# Recognizing a phage integrase SAM-like domain with a minibinder

The surface covered by this binder spans neighbouring helices and loops of a phage integrase SAM-like domain-containing protein from Bacillaceae. It mixes threonines and charged side chains with small hydrophobic patches. The binder is a helical miniprotein of 87 residues.

Target sequence: MRKGTRKHGRVTAARKITESFTMTEMFERFMWFKNSEGLAPRTNEEYQLHFQWLLDFLAQDLSKEQMTLDVFLEWIDFMLNDKGLQPTTVNIRVRTIRAFLRWCYLEKLIDEPVHERFKPMKRSIY

Starting binder sequence: DEEMERTLRRLAQFFPGSEEVYEDMYLAVQGGDTEALKIYASMLAGHPEFTRQDRRSFLSVLEKSGNKEAAATLRRRYAEQVAAQAQ

Predicted structure:
Amino acid sequence: MRKGTRKHGRVTAARKITESFTMTEMFERFMWFKNSEGLAPRTNEEYQLHFQWLLDFLAQDLSKEQMTLDVFLEWIDFMLNDKGLQPTTVNIRVRTIRAFLRWCYLEKLIDEPVHERFKPMKRSIY
Amino acid sequence: DEEMERTLRRLAQFFPGSEEVYEDMYLAVQGGDTEALKIYASMLAGHPEFTRQDRRSFLSVLEKSGNKEAAATLRRRYAEQVAAQAQ
Repeated sequence: MRKGTRKHGRVTAARKITESFTMTEMFERFMWFKNSEGLAPRTNEEYQLHFQWLLDFLAQDLSKEQMTLDVFLEWIDFMLNDKGLQPTTVNIRVRTIRAFLRWCYLEKLIDEPVHERFKPMKRSIY
Repeated sequence: DEEMERTLRRLAQFFPGSEEVYEDMYLAVQGGDTEALKIYASMLAGHPEFTRQDRRSFLSVLEKSGNKEAAATLRRRYAEQVAAQAQ
């Protein structure tokens, strides 16, 4: 019976193997990975703040399909133009999120290398 | 000026992409980006390889450039890190 015979890990494993983690779940795993590499506690705190500010902008968590280039470009625009943050501050936050997205792609948690399609602002743009 | 560049190049080596980080740190100092400088101060002060000499050099840069709030943050975070390591 389809329902009854999937007990053993089929339900759990199929969900975990084929599942899409939410962006917040992905970030929790990213931080666990970074901490296992010896990430300094203060850097951990800053990464958590950078991610929280991204979530505050979004006002929601995201699926992997929602983690698109346009979302991150809108986030950068918001930080520069609505919040009025200086480019140097925006770049620190952008570097954190790009490292997170790169890790997500390498771990197969997202399908596209979104991190390669936006970059910290260069000096000539200032 | 040469002292500032040497200091910031040394500090930038604590981060991936050190040349881009150096350029951003330099611009943050010149532009008085307090938020960015406080973030760098916090990350650096918490790094196990960040030395007392590094702290003195970075404080000199921040104070000479008028970035007093970032300097205060660096002093506080470094003292916290030293206290934590002693336990």

At the outset, binder helices 2 and 3 and their connecting loop meet the target around T88, T89 and I92. Helix 3 also reaches target E46, while helix 5 lies beside target R42.

All structures and binding effects here come from a computational model's assessment of the interface, not from measurement. Each step applies its changes together to the best design so far, and only binder residues change.

## Step 1: D33->R and R77->Y

With D33->R and R77->Y, the design ranks far lower and cannot be placed reliably on the target. Binder D33, in the connecting loop, hydrogen-bonds to target T88 and T89, including the T89 backbone. Arginine probably cannot fill that acceptor role, although replacing R77 beside target R42 may also matter.

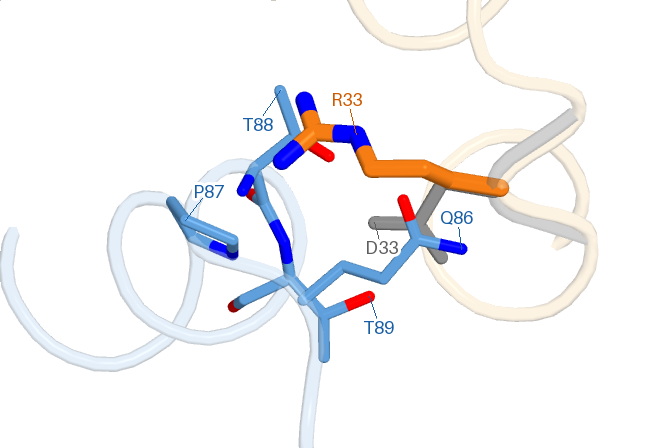
D33->R overlaid on the earlier pose near target Q86, T88 and T89, with the old side chain gray, the new one orange and target residues blue. In every panel, a dashed line is a polar contact in that particular model; some don't hold up in repeat predictions, and the text doesn't count them.

## Step 2: I39->F and Y40->L

Predicted affinity falls sharply after I39->F and Y40->L. Both original helix 3 residues rest against target I92, and I39 also meets target E46. The replacements remain hydrophobic, yet no dependable binding mode emerges, suggesting that shape matters at this patch.

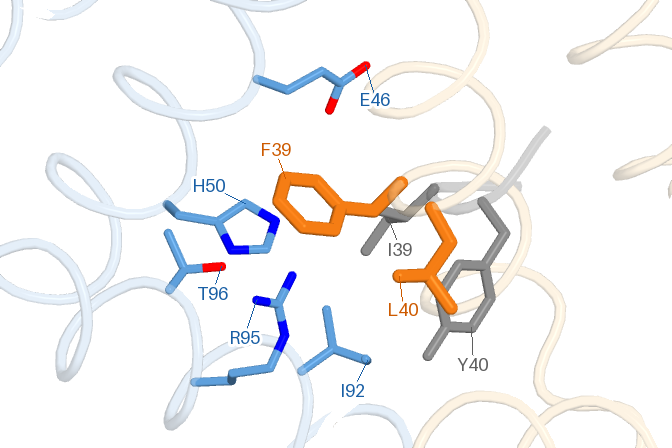
I39->F and Y40->L beside target E46, H50, I92 and R95.

## Step 3: E23->Y and I39->N

The pair E23->Y and I39->N ranks lower. On helix 2, tyrosine exchanges a glancing contact with target R123 for packing against I125. Asparagine keeps isoleucine's partners and adds hydrogen bonds to target E46 and H50. These apparent gains leave the decline unexplained.

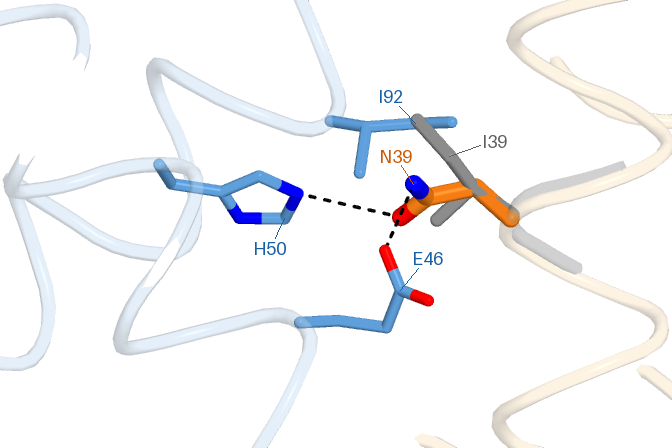
I39->N among target E46, H50 and I92.

## Step 4: L27->M and E35->P

The modelled interface deteriorates severely with L27->M and E35->P, leaving the binder's position uncertain. Originally, binder L27 leans on target R123 and E35 on target T89. Proline may distort the start of helix 3, or flexible methionine may pack less well than leucine.

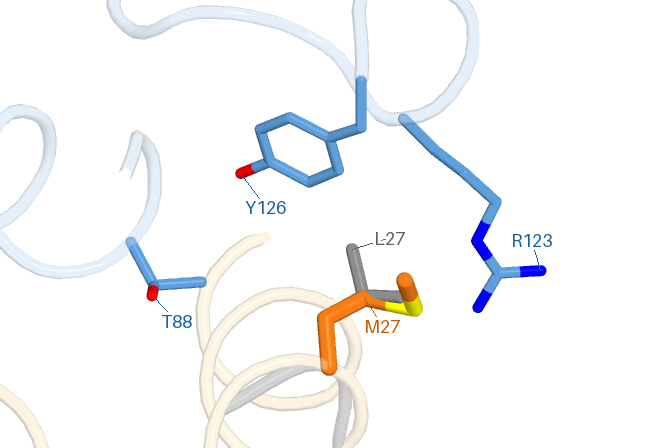
L27->M superimposed on the earlier pose, near target T88, R123 and Y126.

## Step 5: D33->W and M43->F

Combining D33->W with M43->F ranks far lower and yields no trustworthy complex. Tryptophan removes the carboxylate that engages target T88 and T89. On helix 3, a rigid ring replaces the methionine fitted against target T43, E46 and Y47. Either could be responsible.

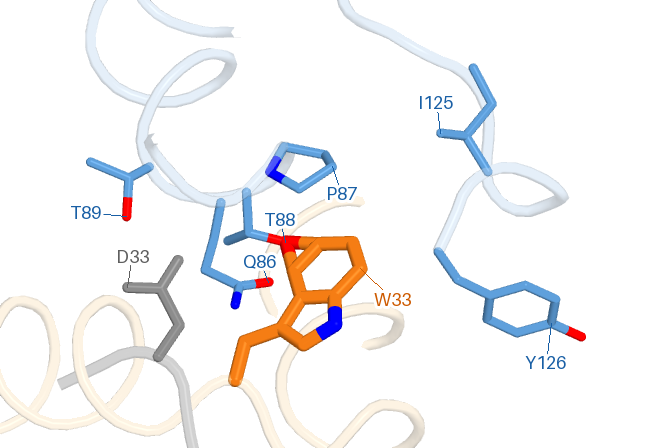
D33->W with target Q86, T88, T89, I125 and Y126.

## Step 6: E20->A, D24->S and Y26->F

E20->A, D24->S and Y26->F bring a large fall in predicted affinity, with no reliable placement. Of these helix 2 residues, only D24 is closely engaged: it touches target T88, hydrogen-bonds to N91 and forms a salt bridge with R95. Losing its charge is the likeliest cause.

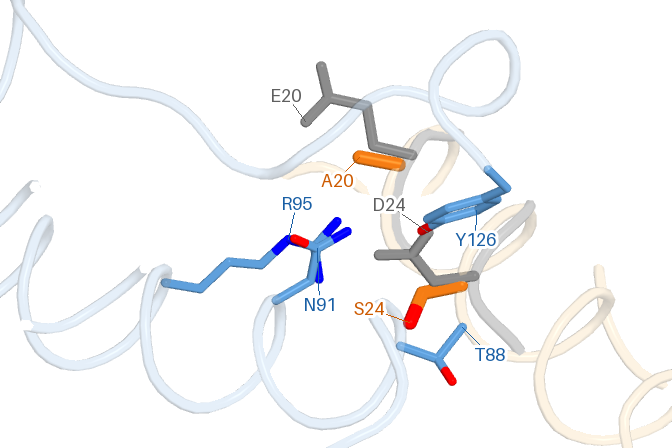
D24->S and E20->A overlaid on the earlier pose, near target T88, N91 and R95.

## Step 7: V21->I and A84->E

With V21->I and A84->E, the design ranks higher. On helix 2, the larger isoleucine settles against target R95, which valine only grazes. On helix 5, glutamate forms a salt bridge with target R42, where alanine has no lasting contact. Either may help, and both enter the best design so far.

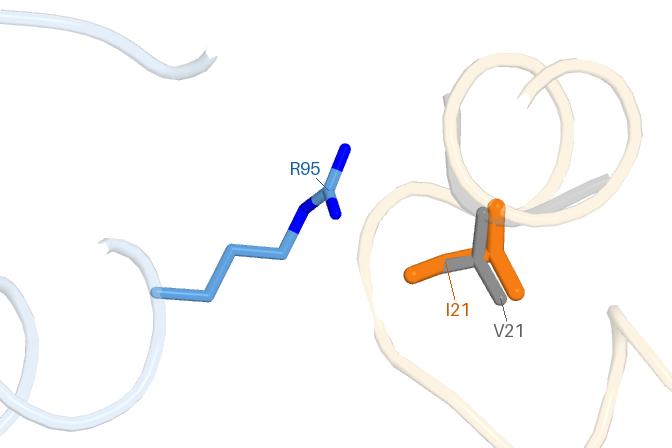
V21->I beside target R95.

## Step 8: L27->F, G32->S and M43->V

Predicted affinity drops steeply with L27->F, G32->S and M43->V, and the arrangement becomes uncertain. Phenylalanine may crowd target R123, while valine may fall short of target T43 and E46, which methionine reaches. Replacing glycine near target Q86 could also strain the binder's loop.

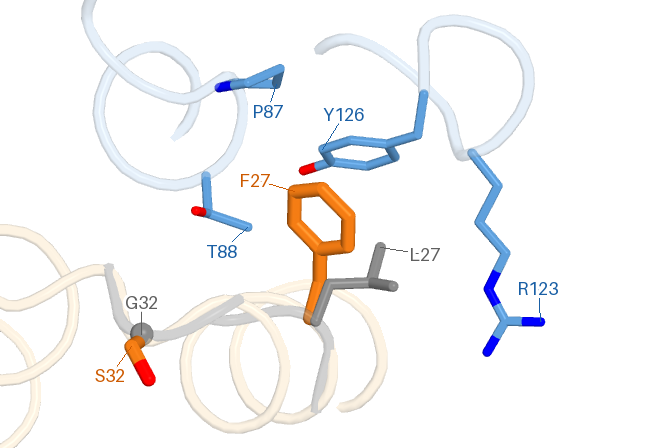
L27->F and G32->S superimposed on the earlier pose, near target P87, T88, R123 and Y126.

## Step 9: Y22->F and P48->D

The modelled interface improves with Y22->F and P48->D, and both are carried forward. Unlike tyrosine, F22 on helix 2 packs steadily against target I125, and binder E23 joins it. Better coverage of this hydrophobic side chain is a plausible reason. Loop position 48 has no stable target contact in either form.

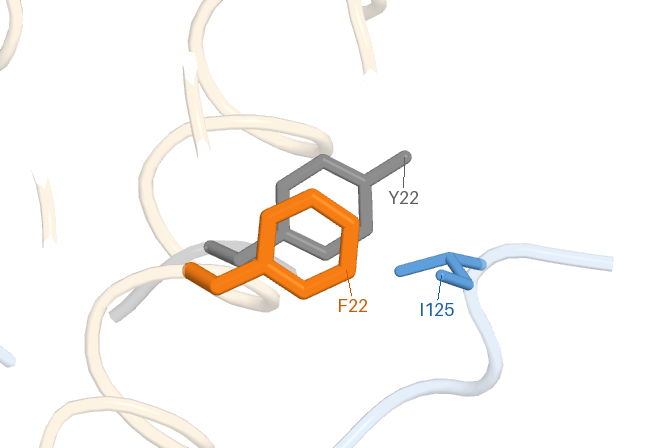
Y22->F beside target I125.

## Step 10: Y40->R and R77->Q

The design carrying Y40->R and R77->Q ranks far lower. Binder R40 still touches target I92 but brings positive charge close to R95. Binder F22, E23 and Y26 all lose target I125. These costs apparently outweigh new contacts elsewhere on helix 2 and glutamine's removal of a like charge beside target R42.

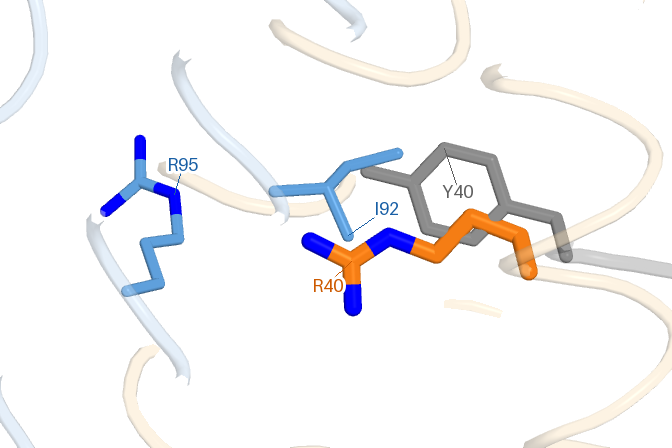
Y40->R next to target I92 and R95.

## Step 11: Q30->V and S42->Y

Q30->V and S42->Y lower predicted affinity greatly. Valine gives up only a faint contact with target I125. Tyrosine lies against target R42 and E46, which serine merely brushes, but binder M43 loses target T43, E46 and Y47. The ring may be displacing its helix 3 neighbour.

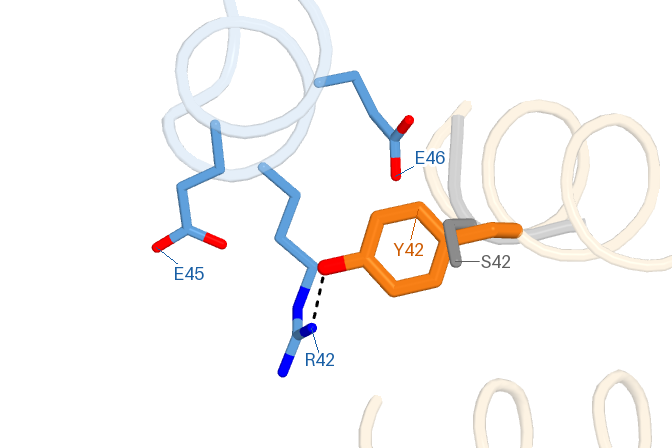
S42->Y beside target R42, E45 and E46.

## Step 12: P16->E, E20->D and I39->E

Predicted affinity rises with P16->E, E20->D and I39->E, and all are kept. Binder D20 forms a salt bridge with target K122. Binder E39 gives up packing against target I92 but hydrogen-bonds to H50 and pairs with R93, plausibly offsetting repulsion from target E46. Loop position 16 remains without a steady partner.

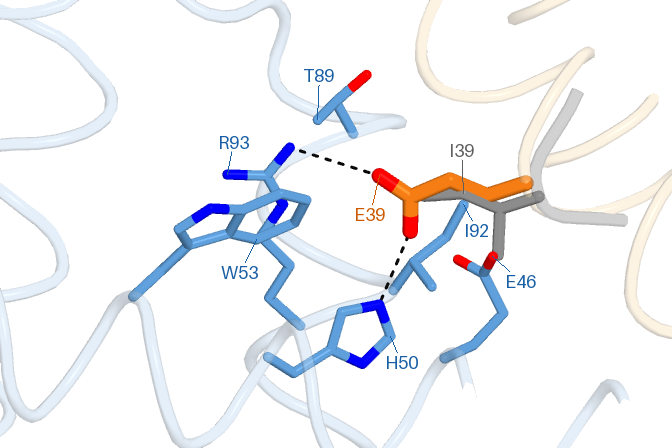
I39->E among target E46, H50, I92 and R93.

## Step 13: G32->N, H47->F and E84->G

The ranking is essentially unchanged by G32->N, H47->F and E84->G, so none is retained. Binder position 32 still skims target Q86, loop residue F47 moves against target A40, and glycine abolishes the E84 salt bridge to target R42. Gain and loss may cancel, or both may be small.

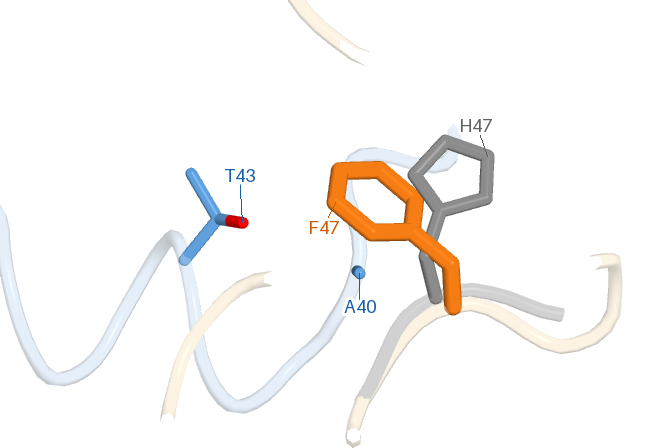
H47->F near target A40 and T43.

## Step 14: D20->E and E23->F

After D20->E and E23->F, the modelled interface deteriorates sharply. Glutamate loses the salt bridge to target K122 despite retaining the charge, suggesting that length matters. Binder positions 22 and 23 also release target I125, and D24 slips off target T88, so the disturbance extends along helix 2.

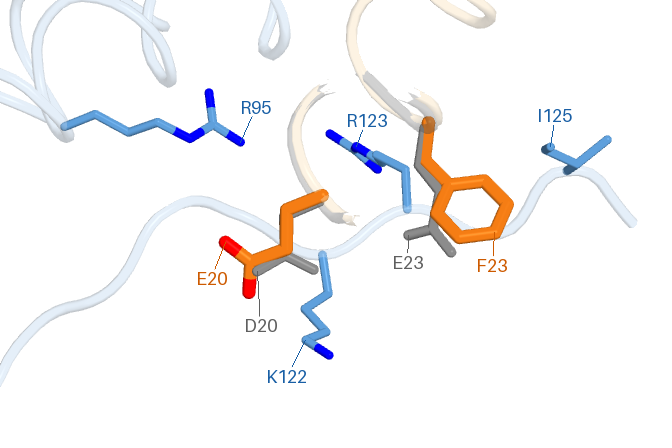
E23->F and D20->E with target R95, K122, R123 and I125.

## Step 15: D24->A, G32->T and R77->K

Together, D24->A, G32->T and R77->K rank far lower, giving no credible placement. Alanine cannot reproduce aspartate's polar bonds to target N91 and R95. This echoes step 6, although a branched residue in the loop or lysine near target R42 may contribute.

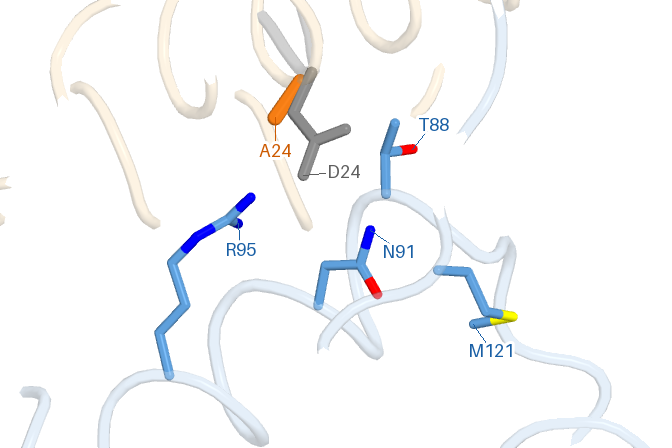
D24->A overlaid on the earlier pose, near target T88, N91 and R95.

## Step 16: F22->L and E80->R

Predicted affinity falls with F22->L and E80->R. The smaller leucine loses target I125, as do binder E23 and Y26. Reversing the charge on helix 5 removes a salt bridge to target R42. A new hydrogen bond from binder S42 to target E46 seems insufficient compensation.

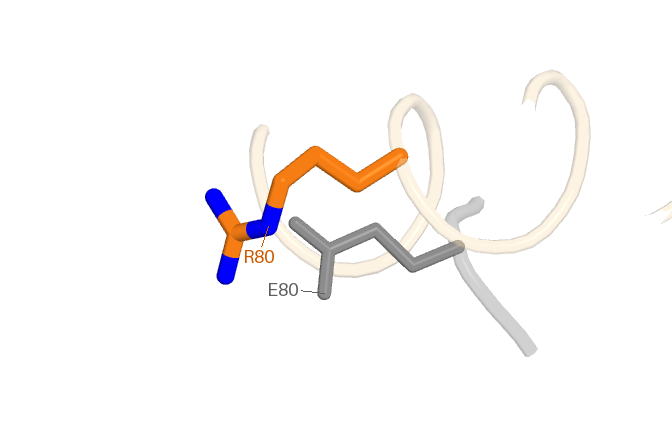
E80->R, with the old binder laid onto the new pose and no target residue near enough to draw.

## Step 17: E23->R and A36->S

The modelled interface deteriorates greatly with E23->R and A36->S, and the binder's orientation is unresolved. Binder A36, on helix 3, nestles against target T88 and T89, its backbone hydrogen-bonded to T89, so an added hydroxyl may not fit. Arginine replaces a residue touching target I125 and might repel nearby R123.

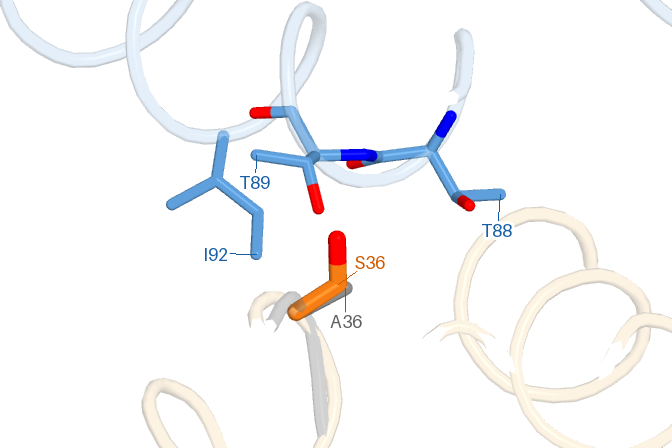
A36->S superimposed on the earlier pose, near target T88, T89 and I92.

## Step 18: E35->F and S42->K

With E35->F and S42->K, the design ranks lower. Lysine gains salt bridges to target E45 and E46, but binder positions 35 and 39 lose theirs to target R93, and binder E80 no longer pairs with target R42. The exchange appears unfavorable overall.

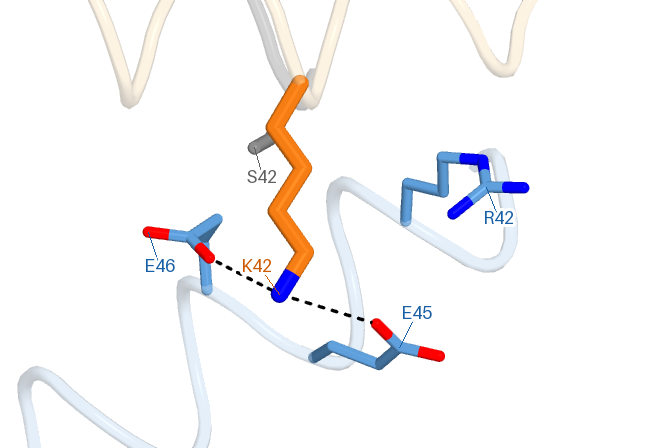
S42->K beside target R42, E45 and E46.

## The resulting design

The best design overall comes from step 12 and ranks far higher than the start, with a confidently predicted interface. It carries P16->E, E20->D, V21->I, Y22->F, I39->E, P48->D and A84->E.

Final binder sequence: DEEMERTLRRLAQFFEGSEDIFEDMYLAVQGGDTEALKEYASMLAGHDEFTRQDRRSFLSVLEKSGNKEAAATLRRRYAEQVAEQAQ

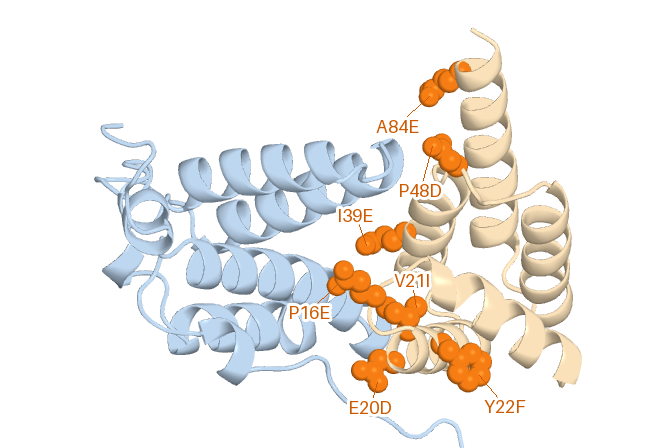
The final complex, with the target pale blue, the binder pale orange and side chains that differ from the start as orange spheres.

## What this target wants from a binder

Because the changes come in groups, individual preferences are inferences. At the centre, the predictions favor short acids and a close fit: binder D24 against target N91 and R95, and binder D33 and small A36 against target T88 and T89.

Around this centre they favor nonpolar packing, with binder I21 on target R95, F22 and L27 on I125, Y40 on I92, and flexible M43 on T43 and E46. The target's basic residues call for acids: binder D20 for K122, E35 and E39 for R93, and E80 for R42, with E84 perhaps dispensable.

The predictions argue against losing the central aspartates, adding bulk at binder positions 36 or 42, putting aromatic or basic residues at 23, and placing positive charge near target R95 or R42. A new contact is seldom favored when it displaces established ones.